Antibody Fv edits at the surface of SigZ

The target is the RNA polymerase sigma factor SigZ from Cesiribacter andamanensis, possibly a single domain of it. The site is mostly helical, with a nonpolar patch bordered by charged residues and loops. All structures and binding effects here are computed rather than measured, and may be mistaken.

Target sequence: MPPEQRLAVCLAEMLQLLPEGDRLPLQWADLEGLPQEEVARRLNMSLSGAKSRIQRARIKLRQQLEECCTVALDSGGKITDYYPKKGC

Starting antibody: VH: QVQLVQSGAEVRKPGASVTVSCKTSGYTFTKYSYVWVRQAPGQGLEWMGVIIASSGKTYFAQKFKGRVTLTRDTSTSTVFMELSSLRSDDTAIYYCARGAHMPLPDVPLRSMAFWGQGTLVTVSS VL: DIVMTQSPLSLPVTPGEAASISCRSSQSLLESKRAKFLDWYLQKPGQSPQLLIYLNSLQFTGVPHRFSGSGSGTEFTLKISRVEAEDVGVYYCMQSLNPPTFGQGTKVEIK

The predicted pose of the binder on its target:
Amino acid sequence: MPPEQRLAVCLAEMLQLLPEGDRLPLQWADLEGLPQEEVARRLNMSLSGAKSRIQRARIKLRQQLEECCTVALDSGGKITDYYPKKGC
Amino acid sequence: QVQLVQSGAEVRKPGASVTVSCKTSGYTFTKYSYVWVRQAPGQGLEWMGVIIASSGKTYFAQKFKGRVTLTRDTSTSTVFMELSSLRSDDTAIYYCARGAHMPLPDVPLRSMAFWGQGTLVTVSS
Amino acid sequence: DIVMTQSPLSLPVTPGEAASISCRSSQSLLESKRAKFLDWYLQKPGQSPQLLIYLNSLQFTGVPHRFSGSGSGTEFTLKISRVEAEDVGVYYCMQSLNPPTFGQGTKVEIK
């Protein structure tokens, strides 16, 4: 399996572990790429509030990823690969 | 509004090449991947390949390796599919689609959220 | 390449009834415990395909809740809880692993 597919598997698993209140903003804004104004409307909040909610959800996804997956980094600190850890 | 608008129908002879364009608007072009799918008359869907807009990196179904070239022009938010050494069984409607995207880091998914209108390519002698 | 086999290939339905479409993969799609890399698409007559379900169970925005996906391993199912006339068309499953492949399609029509 190519490295990008292993990364996609890890990210998809971690997304499914998030509570709905975090997962839906990510699903709408990132996976589906809806405009943030549309996400704000679906969340029934201001644009700035929706942006903040999306950012916090991304942080939670990254934290989940770091707890459950082995991360490979390049020299610039960019994530280049992921492997599931045991117990997740 | 997310839009993917494809170039018009093409007619080619066997052995020729064809390029189909897919111009996008309504969002940040470089955040996504772009998938090409074809459908021969009366037949099902066939996944061809994907290009990642930010890097230009490509992946192809084995059947099309060596015959398909995918490129993009970030300045015009456009992707291009070139199919070479055309055969009569390449007659099909060719679709471009925008892939879904995983955040942090940018990882394109191959699920096709938004689709172009399709481009008929006819290969006949 | 992973071969996706749909059944039935033709599905006449009565509006208001439930419908079910099966998709079987030639090899296991168990790359993870939770995420299944299996999509469902609908192509209505004369239209481009549209995404209904991705990652097996995630409903694309705007898709009616009567559409749901389930399954794991080699067996996956799309369910339509109450078929409507607008649901006619050809349904495709697609495994989105390397490389993606479609099933052959299931034509749903009103009988």
């Amino acid at each position: 399996m190519p490295p990008e597919q292993r990364l996609a598997v890890c990210l998809a698993e971690m997304l499914q572990l998030l509570p709905e209140g975090d997962r839906l903003p990510l699903q709408w804004a990132d996976l589906e790429g809806l405009p943030q104004e549309e996400v704000a409307r679906r969340l029934n909040m201001s644009l700035s509030g929706a942006k903040s909610r999306i950012q916090r959800a991304r942080i939670k996804l990254r934290q989940q990823l770091e707890e459950c997956c082995t991360v490979a980094l390049d020299s610039g600190g960019k994530i280049t690969d992921y492997y599931p850890k045991k117990g997740c | 509004q997310v839009q993917l608008v494809q170039s018009g129908a093409e007619v080619r002879k066997p052995g020729a090449s064809v390029t189909v364009s897919c111009k996008t608007s309504g969002y940040t072009f470089t955040k996504y991947s772009y998938v090409w799918v074809r459908q021969a008359p009366g037949q099902g869907l066939e996944w061809m390949g994907v290009i990642i807009a930010s890097s230009g990196k490509t992946y192809f179904a084995q059947k099309f390796k060596g015959r398909v070239t995918l490129t993009r022009d970030t300045s015009t938010s456009t992707v291009f599919m070139e199919l070479s050494s055309l055969r009569s069984d390449d007659t099909a409607i060719y679709y471009c689609a925008r892939g879904a995207h995983m955040p942090l880091p940018d990882v394109p998914l191959r699920s096709m959220a938004f689709w172009g209108q399709g481009t008929l390519v006819t290969v006949s002698s | 390449d992973i071969v996706m086999t749909q059944s039935p290939l033709s599905l006449p339905v009565t509006p208001g009834e439930a419908a079910s479409i099966s998709c079987r993969s030639s090899q296991s799609l168990l790359e993870s415990k939770r995420a299944k890399f299996l999509d469902w698409y609908l192509q209505k007559p004369g239209q481009s395909p549209q995404l209904l379900i991705y990652l097996n169970s995630l409903q694309f925005t705007g898709v009616p809740h009567r559409f749901s996906g389930s399954g794991s391993g080699t067996e996956f199912t799309l369910k339509i809880s109450r078929v409507e006339a607008e649901d006619v068309g050809v349904y495709y499953c697609m495994q989105s692993l390397n490389p993606p492949t479609f099933g052959q399609g299931t034509k749903v029509e009103i009988k």

Numbering is sequential along each chain. Antibody residues are marked heavy or light, and unmarked residues belong to the target. At the outset, heavy CDR3 lies across L7, A8, L11 and L31, light CDR1 meets V9, A12 and E13, and light CDR2 sits against E32. Each round is compared with the working design, the best so far, which is initially the starting antibody.

Round 1 combines heavy P103K with light F37L, and predicted binding is unchanged. The lysine rests on D30 as the proline did, but brings its positive charge near R58. The smaller leucine keeps the phenylalanine's contacts with A8 and V9 while giving up A12. Neither edit is retained.

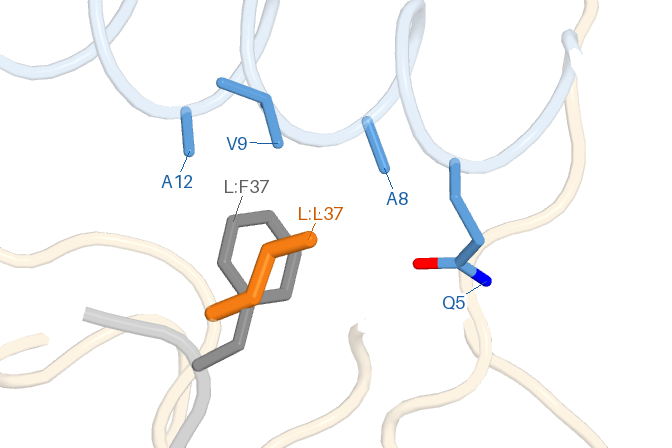
Light F37L beside Q5, A8, V9 and A12, with the old side chain gray, the new one orange and target residues blue. These views use one predicted model apiece and draw its polar contacts as dashes; the text follows the consensus of the predictions, so the two can differ.

In round 2, heavy H101Y makes no appreciable difference to the prediction. The histidine only grazes D30 and L31, whereas the tyrosine residue hydrogen-bonds to D30 backbone to backbone, a bond that does not involve its ring. Histidine stays.

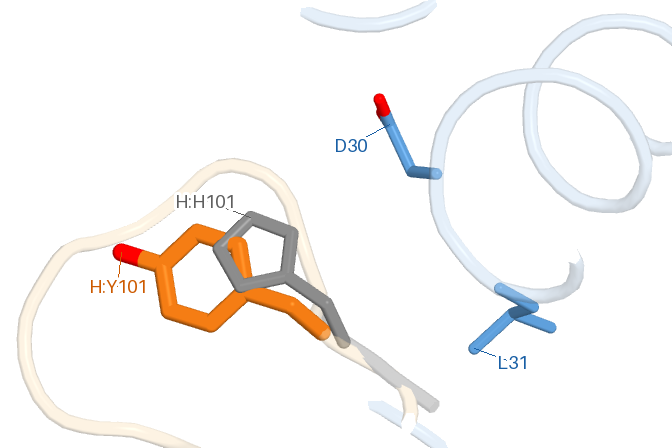
Heavy H101Y near D30 and L31.

Round 3 tests light F37Y, which is predicted to weaken binding. The phenylalanine covers A8, V9 and A12, but with tyrosine the complex cannot be modelled confidently. These small nonpolar side chains offer a hydroxyl no partner, which may explain the result. The edit is dropped.

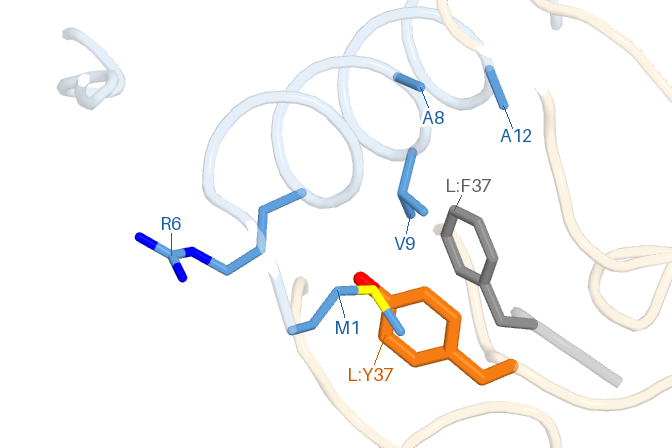
Light F37Y among M1, R6, A8, V9 and A12.

Round 4 pairs heavy P105R with light F37Y and comes out behind in the prediction. The proline lay against Y82 and the phenylalanine against the nonpolar patch, but no reliable placement emerges for their replacements. Light F37Y is unfavorable alone, so the arginine's effect is unknown. Both edits are discarded.

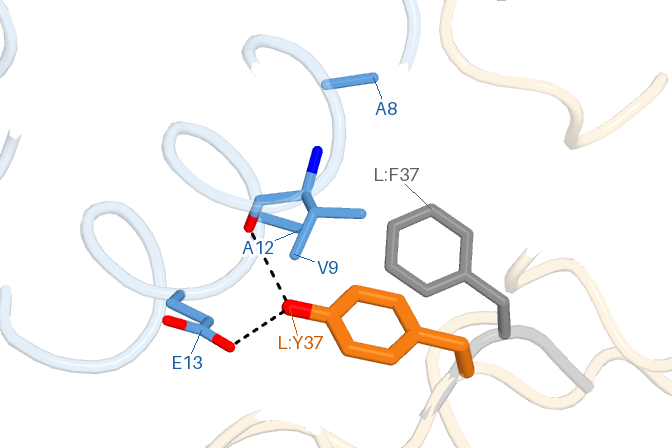
Light F37Y with A8, V9, A12 and E13.

With heavy L104Y in round 5, predicted binding holds level. The leucine leans on R58, while the tyrosine instead lies against R62 and hydrogen-bonds to it. This appears to be an even trade between neighboring arginines, and the leucine remains.

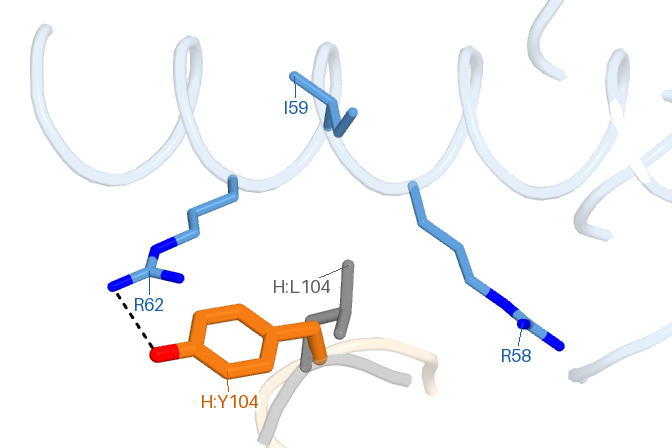
Heavy L104Y beside R58, I59 and R62.

Round 6 introduces heavy R98L and heavy R110S, leaving predicted binding about the same. Heavy R98 had hydrogen-bonded to the backbone of E32, and heavy R110 had merely brushed Q5. Neither replacement maintains a target contact, suggesting that these arginines contribute little here. The pair is not adopted.

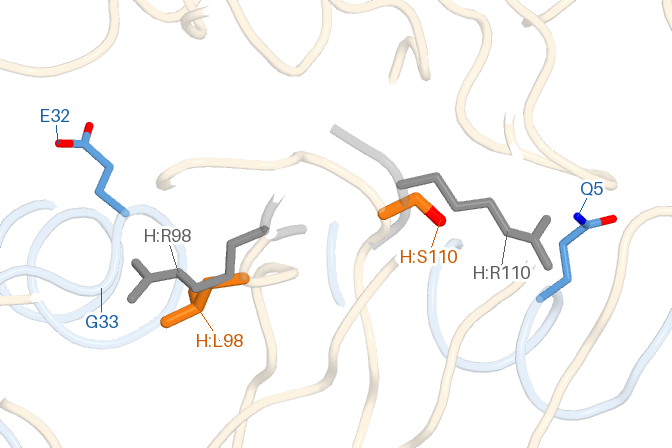
Heavy R98L and R110S with Q5, E32 and G33.

Round 7 makes heavy Y59N, an equally good predicted binder. The tyrosine in CDR2 lies against E4 and hydrogen-bonds to it, and the shorter asparagine loses that hold. Light R34 meanwhile gains contacts with E13 and C88, so the loss may be minor or offset. Tyrosine stays.

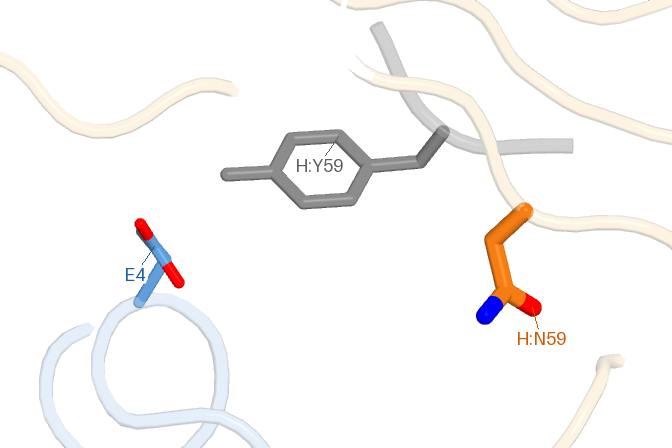
Heavy Y59N near E4.

In round 8, light F37E is predicted to bind worse. The ring that covered A8, V9 and A12 is gone, and the model finds no convincing arrangement of the complex. Burying a carboxylate against nonpolar groups is probably costly, in keeping with the tyrosine result. The edit is set aside.

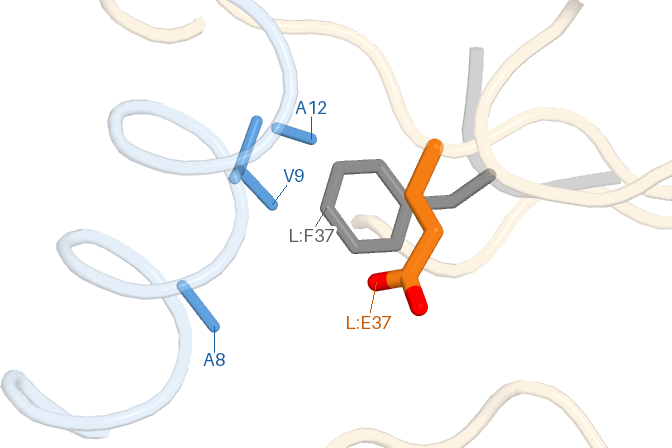
Light F37E facing A8, V9 and A12.

Round 9 joins light S32H to light A35S, with no real shift in predicted binding. The histidine preserves the serine's hydrogen bond and packing with E13 and also reaches P84. The new serine at light 35 loses the alanine's contact with A12, and light K33 and R34 shed contacts with E13 and L17, respectively. Gains and losses may cancel, and neither edit is kept.

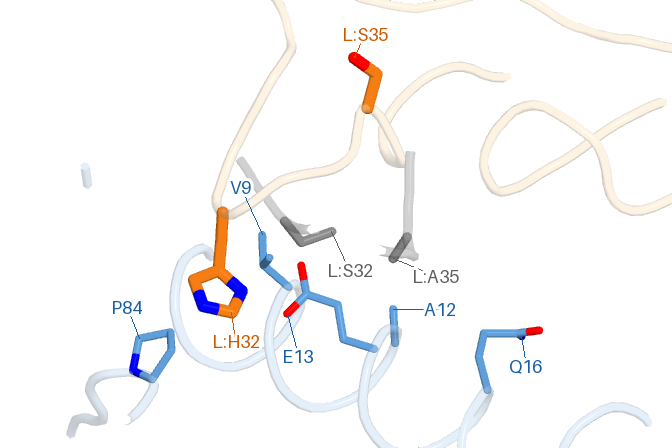
Light S32H and A35S with V9, A12, E13, Q16 and P84.

Light N98S, in round 10, leaves the prediction where it was. The asparagine in CDR3 touches P2 near the target's N terminus, while the serine has no lasting contact. That peripheral contact seems dispensable, and the working design stands.

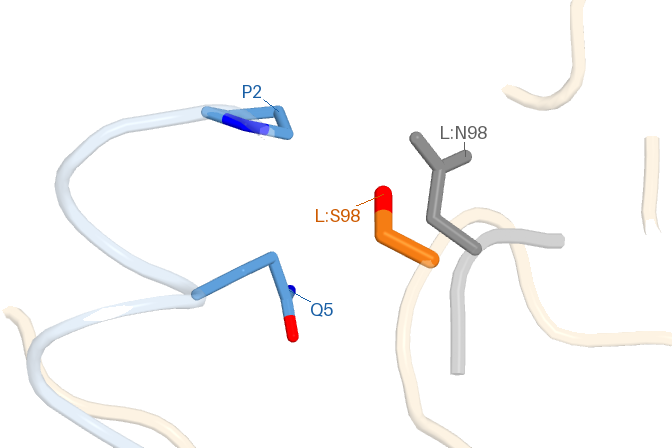
Light N98S near P2 and Q5.

Round 11 combines heavy Y59R with light L55T, and predicted binding is greatly reduced. The original residues engaged E4 and A12, respectively, but the edited complex has no trustworthy model. Asparagine was tolerated at heavy 59, so losing the tyrosine is an unlikely explanation in itself. The cause could be the added arginine, the shorter and more polar threonine, or both. Neither is carried forward.

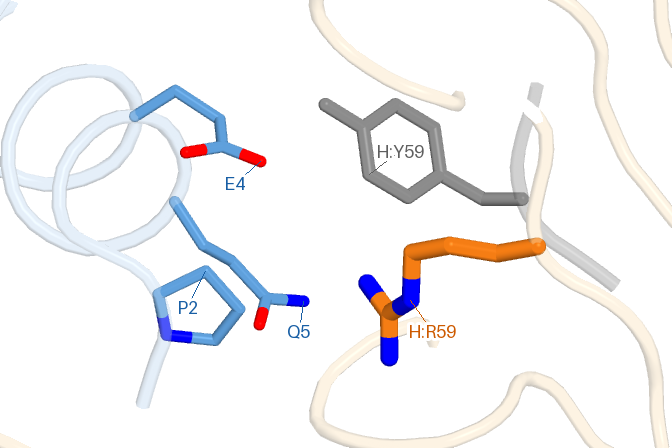
Heavy Y59R with P2, E4 and Q5.

Round 12 tries light F37L alone, and predicted binding is essentially unchanged. Of the phenylalanine's partners A8, V9 and A12, the leucine retains only V9. Set beside tyrosine and glutamate, it suggests that nonpolar character matters more here than an aromatic ring. Phenylalanine remains.

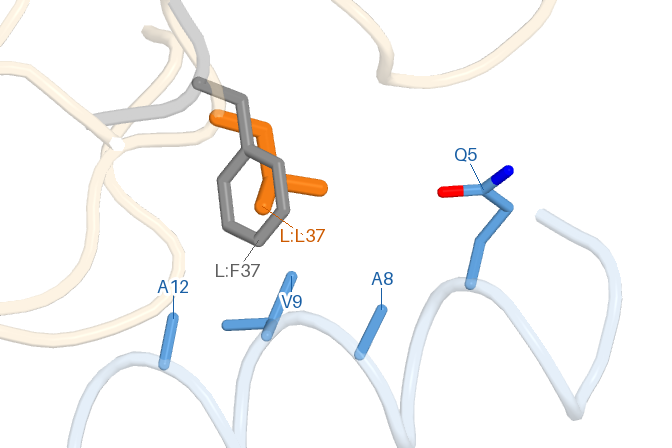
Light F37L beside Q5, A8, V9 and A12.

In round 13, heavy P105I is predicted to strengthen binding. Where proline touched Y82, isoleucine settles against L7, L11 and I79. Its neighbors shift too, with heavy L104 gaining L61 and heavy V107 releasing L7 and A8. The branched side chain plausibly fills this hydrophobic surface better, and removing proline may free the loop to adjust. The edit enters the working design.

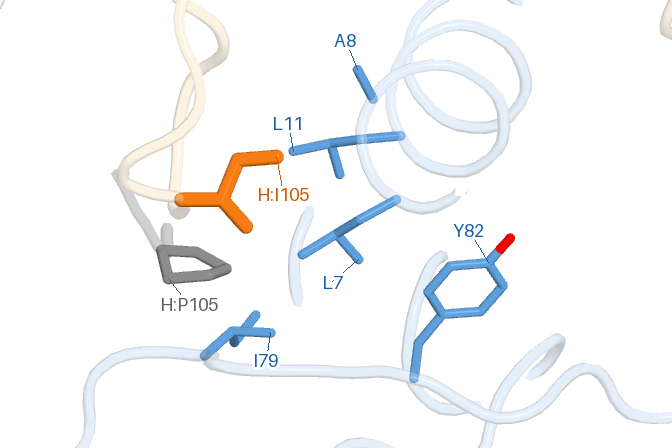
Heavy P105I among L7, A8, L11, I79 and Y82.

Round 14 adds heavy L104F and light E31Y, giving a better predicted binder. The phenylalanine keeps the leucine's contacts with R58 and L61 but lets go of R62. The glutamate has no stable contact in the working design, whereas the tyrosine lies on M1 and V9, nonpolar partners that should suit a ring better than a charge. The edits cannot be credited separately, and both are kept.

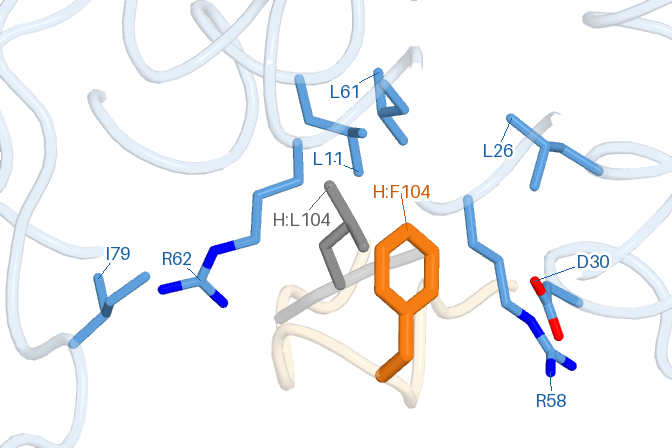
Heavy L104F with L11, L26, D30, R58, L61, R62 and I79.

Round 15 makes heavy F104L and light F60H, and predicted binding is reduced. The restored leucine touches R62 as well as R58 and L61, and the histidine adds a hydrogen bond to E32, which the light-chain phenylalanine only lay against. Elsewhere, heavy M102 loses D30 and L31. The new contacts do not explain the decline, and either edit could be responsible. Both phenylalanines stay.

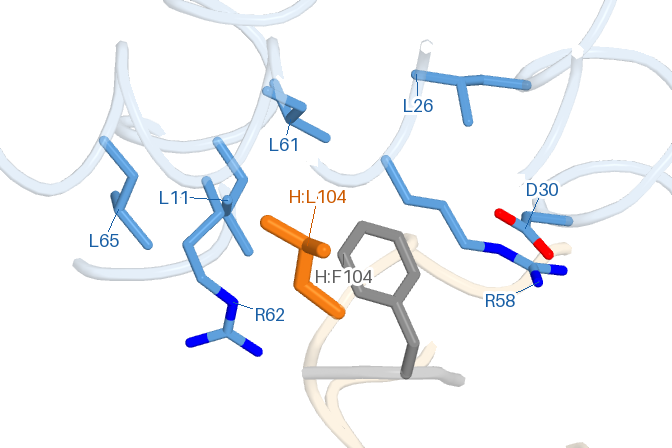
Heavy F104L with L11, L26, D30, R58, L61, R62 and L65.

Round 16 applies light S32H alone and comes out ahead in the prediction. The histidine gives up the serine's hydrogen bond to E13 but still lies against it, reaches P84 and hydrogen-bonds to the backbone of C88. It appears to bridge the helix and the target's C-terminal tail. The level result in round 9 could reflect the accompanying light A35S or the earlier background. The edit is retained.

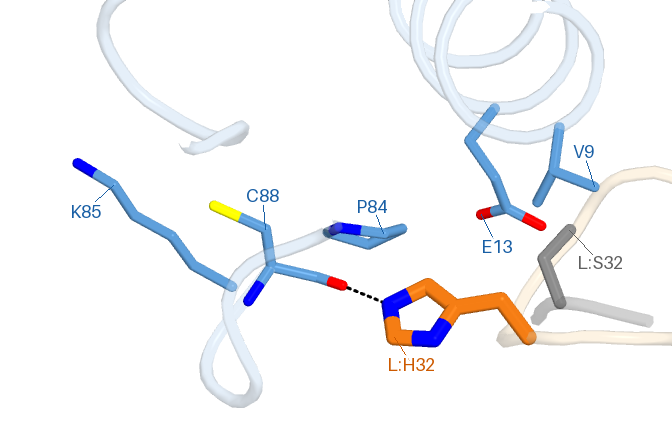
Light S32H with V9, E13, P84, K85 and C88.

The best design overall carries heavy L104F and P105I with light E31Y and S32H. It is predicted to bind far better than the starting antibody, and its interface is modelled with confidence.

Final antibody: VH: QVQLVQSGAEVRKPGASVTVSCKTSGYTFTKYSYVWVRQAPGQGLEWMGVIIASSGKTYFAQKFKGRVTLTRDTSTSTVFMELSSLRSDDTAIYYCARGAHMPFIDVPLRSMAFWGQGTLVTVSS VL: DIVMTQSPLSLPVTPGEAASISCRSSQSLLYHKRAKFLDWYLQKPGQSPQLLIYLNSLQFTGVPHRFSGSGSGTEFTLKISRVEAEDVGVYYCMQSLNPPTFGQGTKVEIK

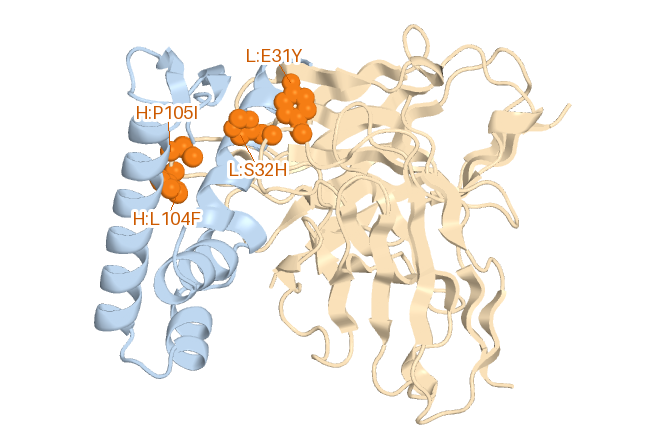
The final complex, with the target pale blue, the antibody pale orange and side chains that differ from the start as orange spheres.

The predictions favor hydrophobic coverage of L7, A8, L11, L31 and L61 by heavy CDR3, including heavy M102, V107 and L109. Isoleucine is preferred to proline at heavy 105, although its own contacts do not persist in the final model. Phenylalanine at heavy 104, against R58 and L61, and tyrosine at light 31, against M1 and V9, are favored as a pair. Light CDR1 meets E13 largely through backbone hydrogen bonds, with histidine favored at light 32 to reach P84 and C88. Light Y54 and T61 supply hydroxyls to E32 in the models, though neither was varied.

Light 37 calls for a nonpolar side chain, phenylalanine or leucine, and the predictions argue against tyrosine or glutamate there. They also disfavor heavy Y59R together with light L55T, and heavy F104L together with light F60H. An extra hydrogen bond at the rim does not by itself promise better predicted binding.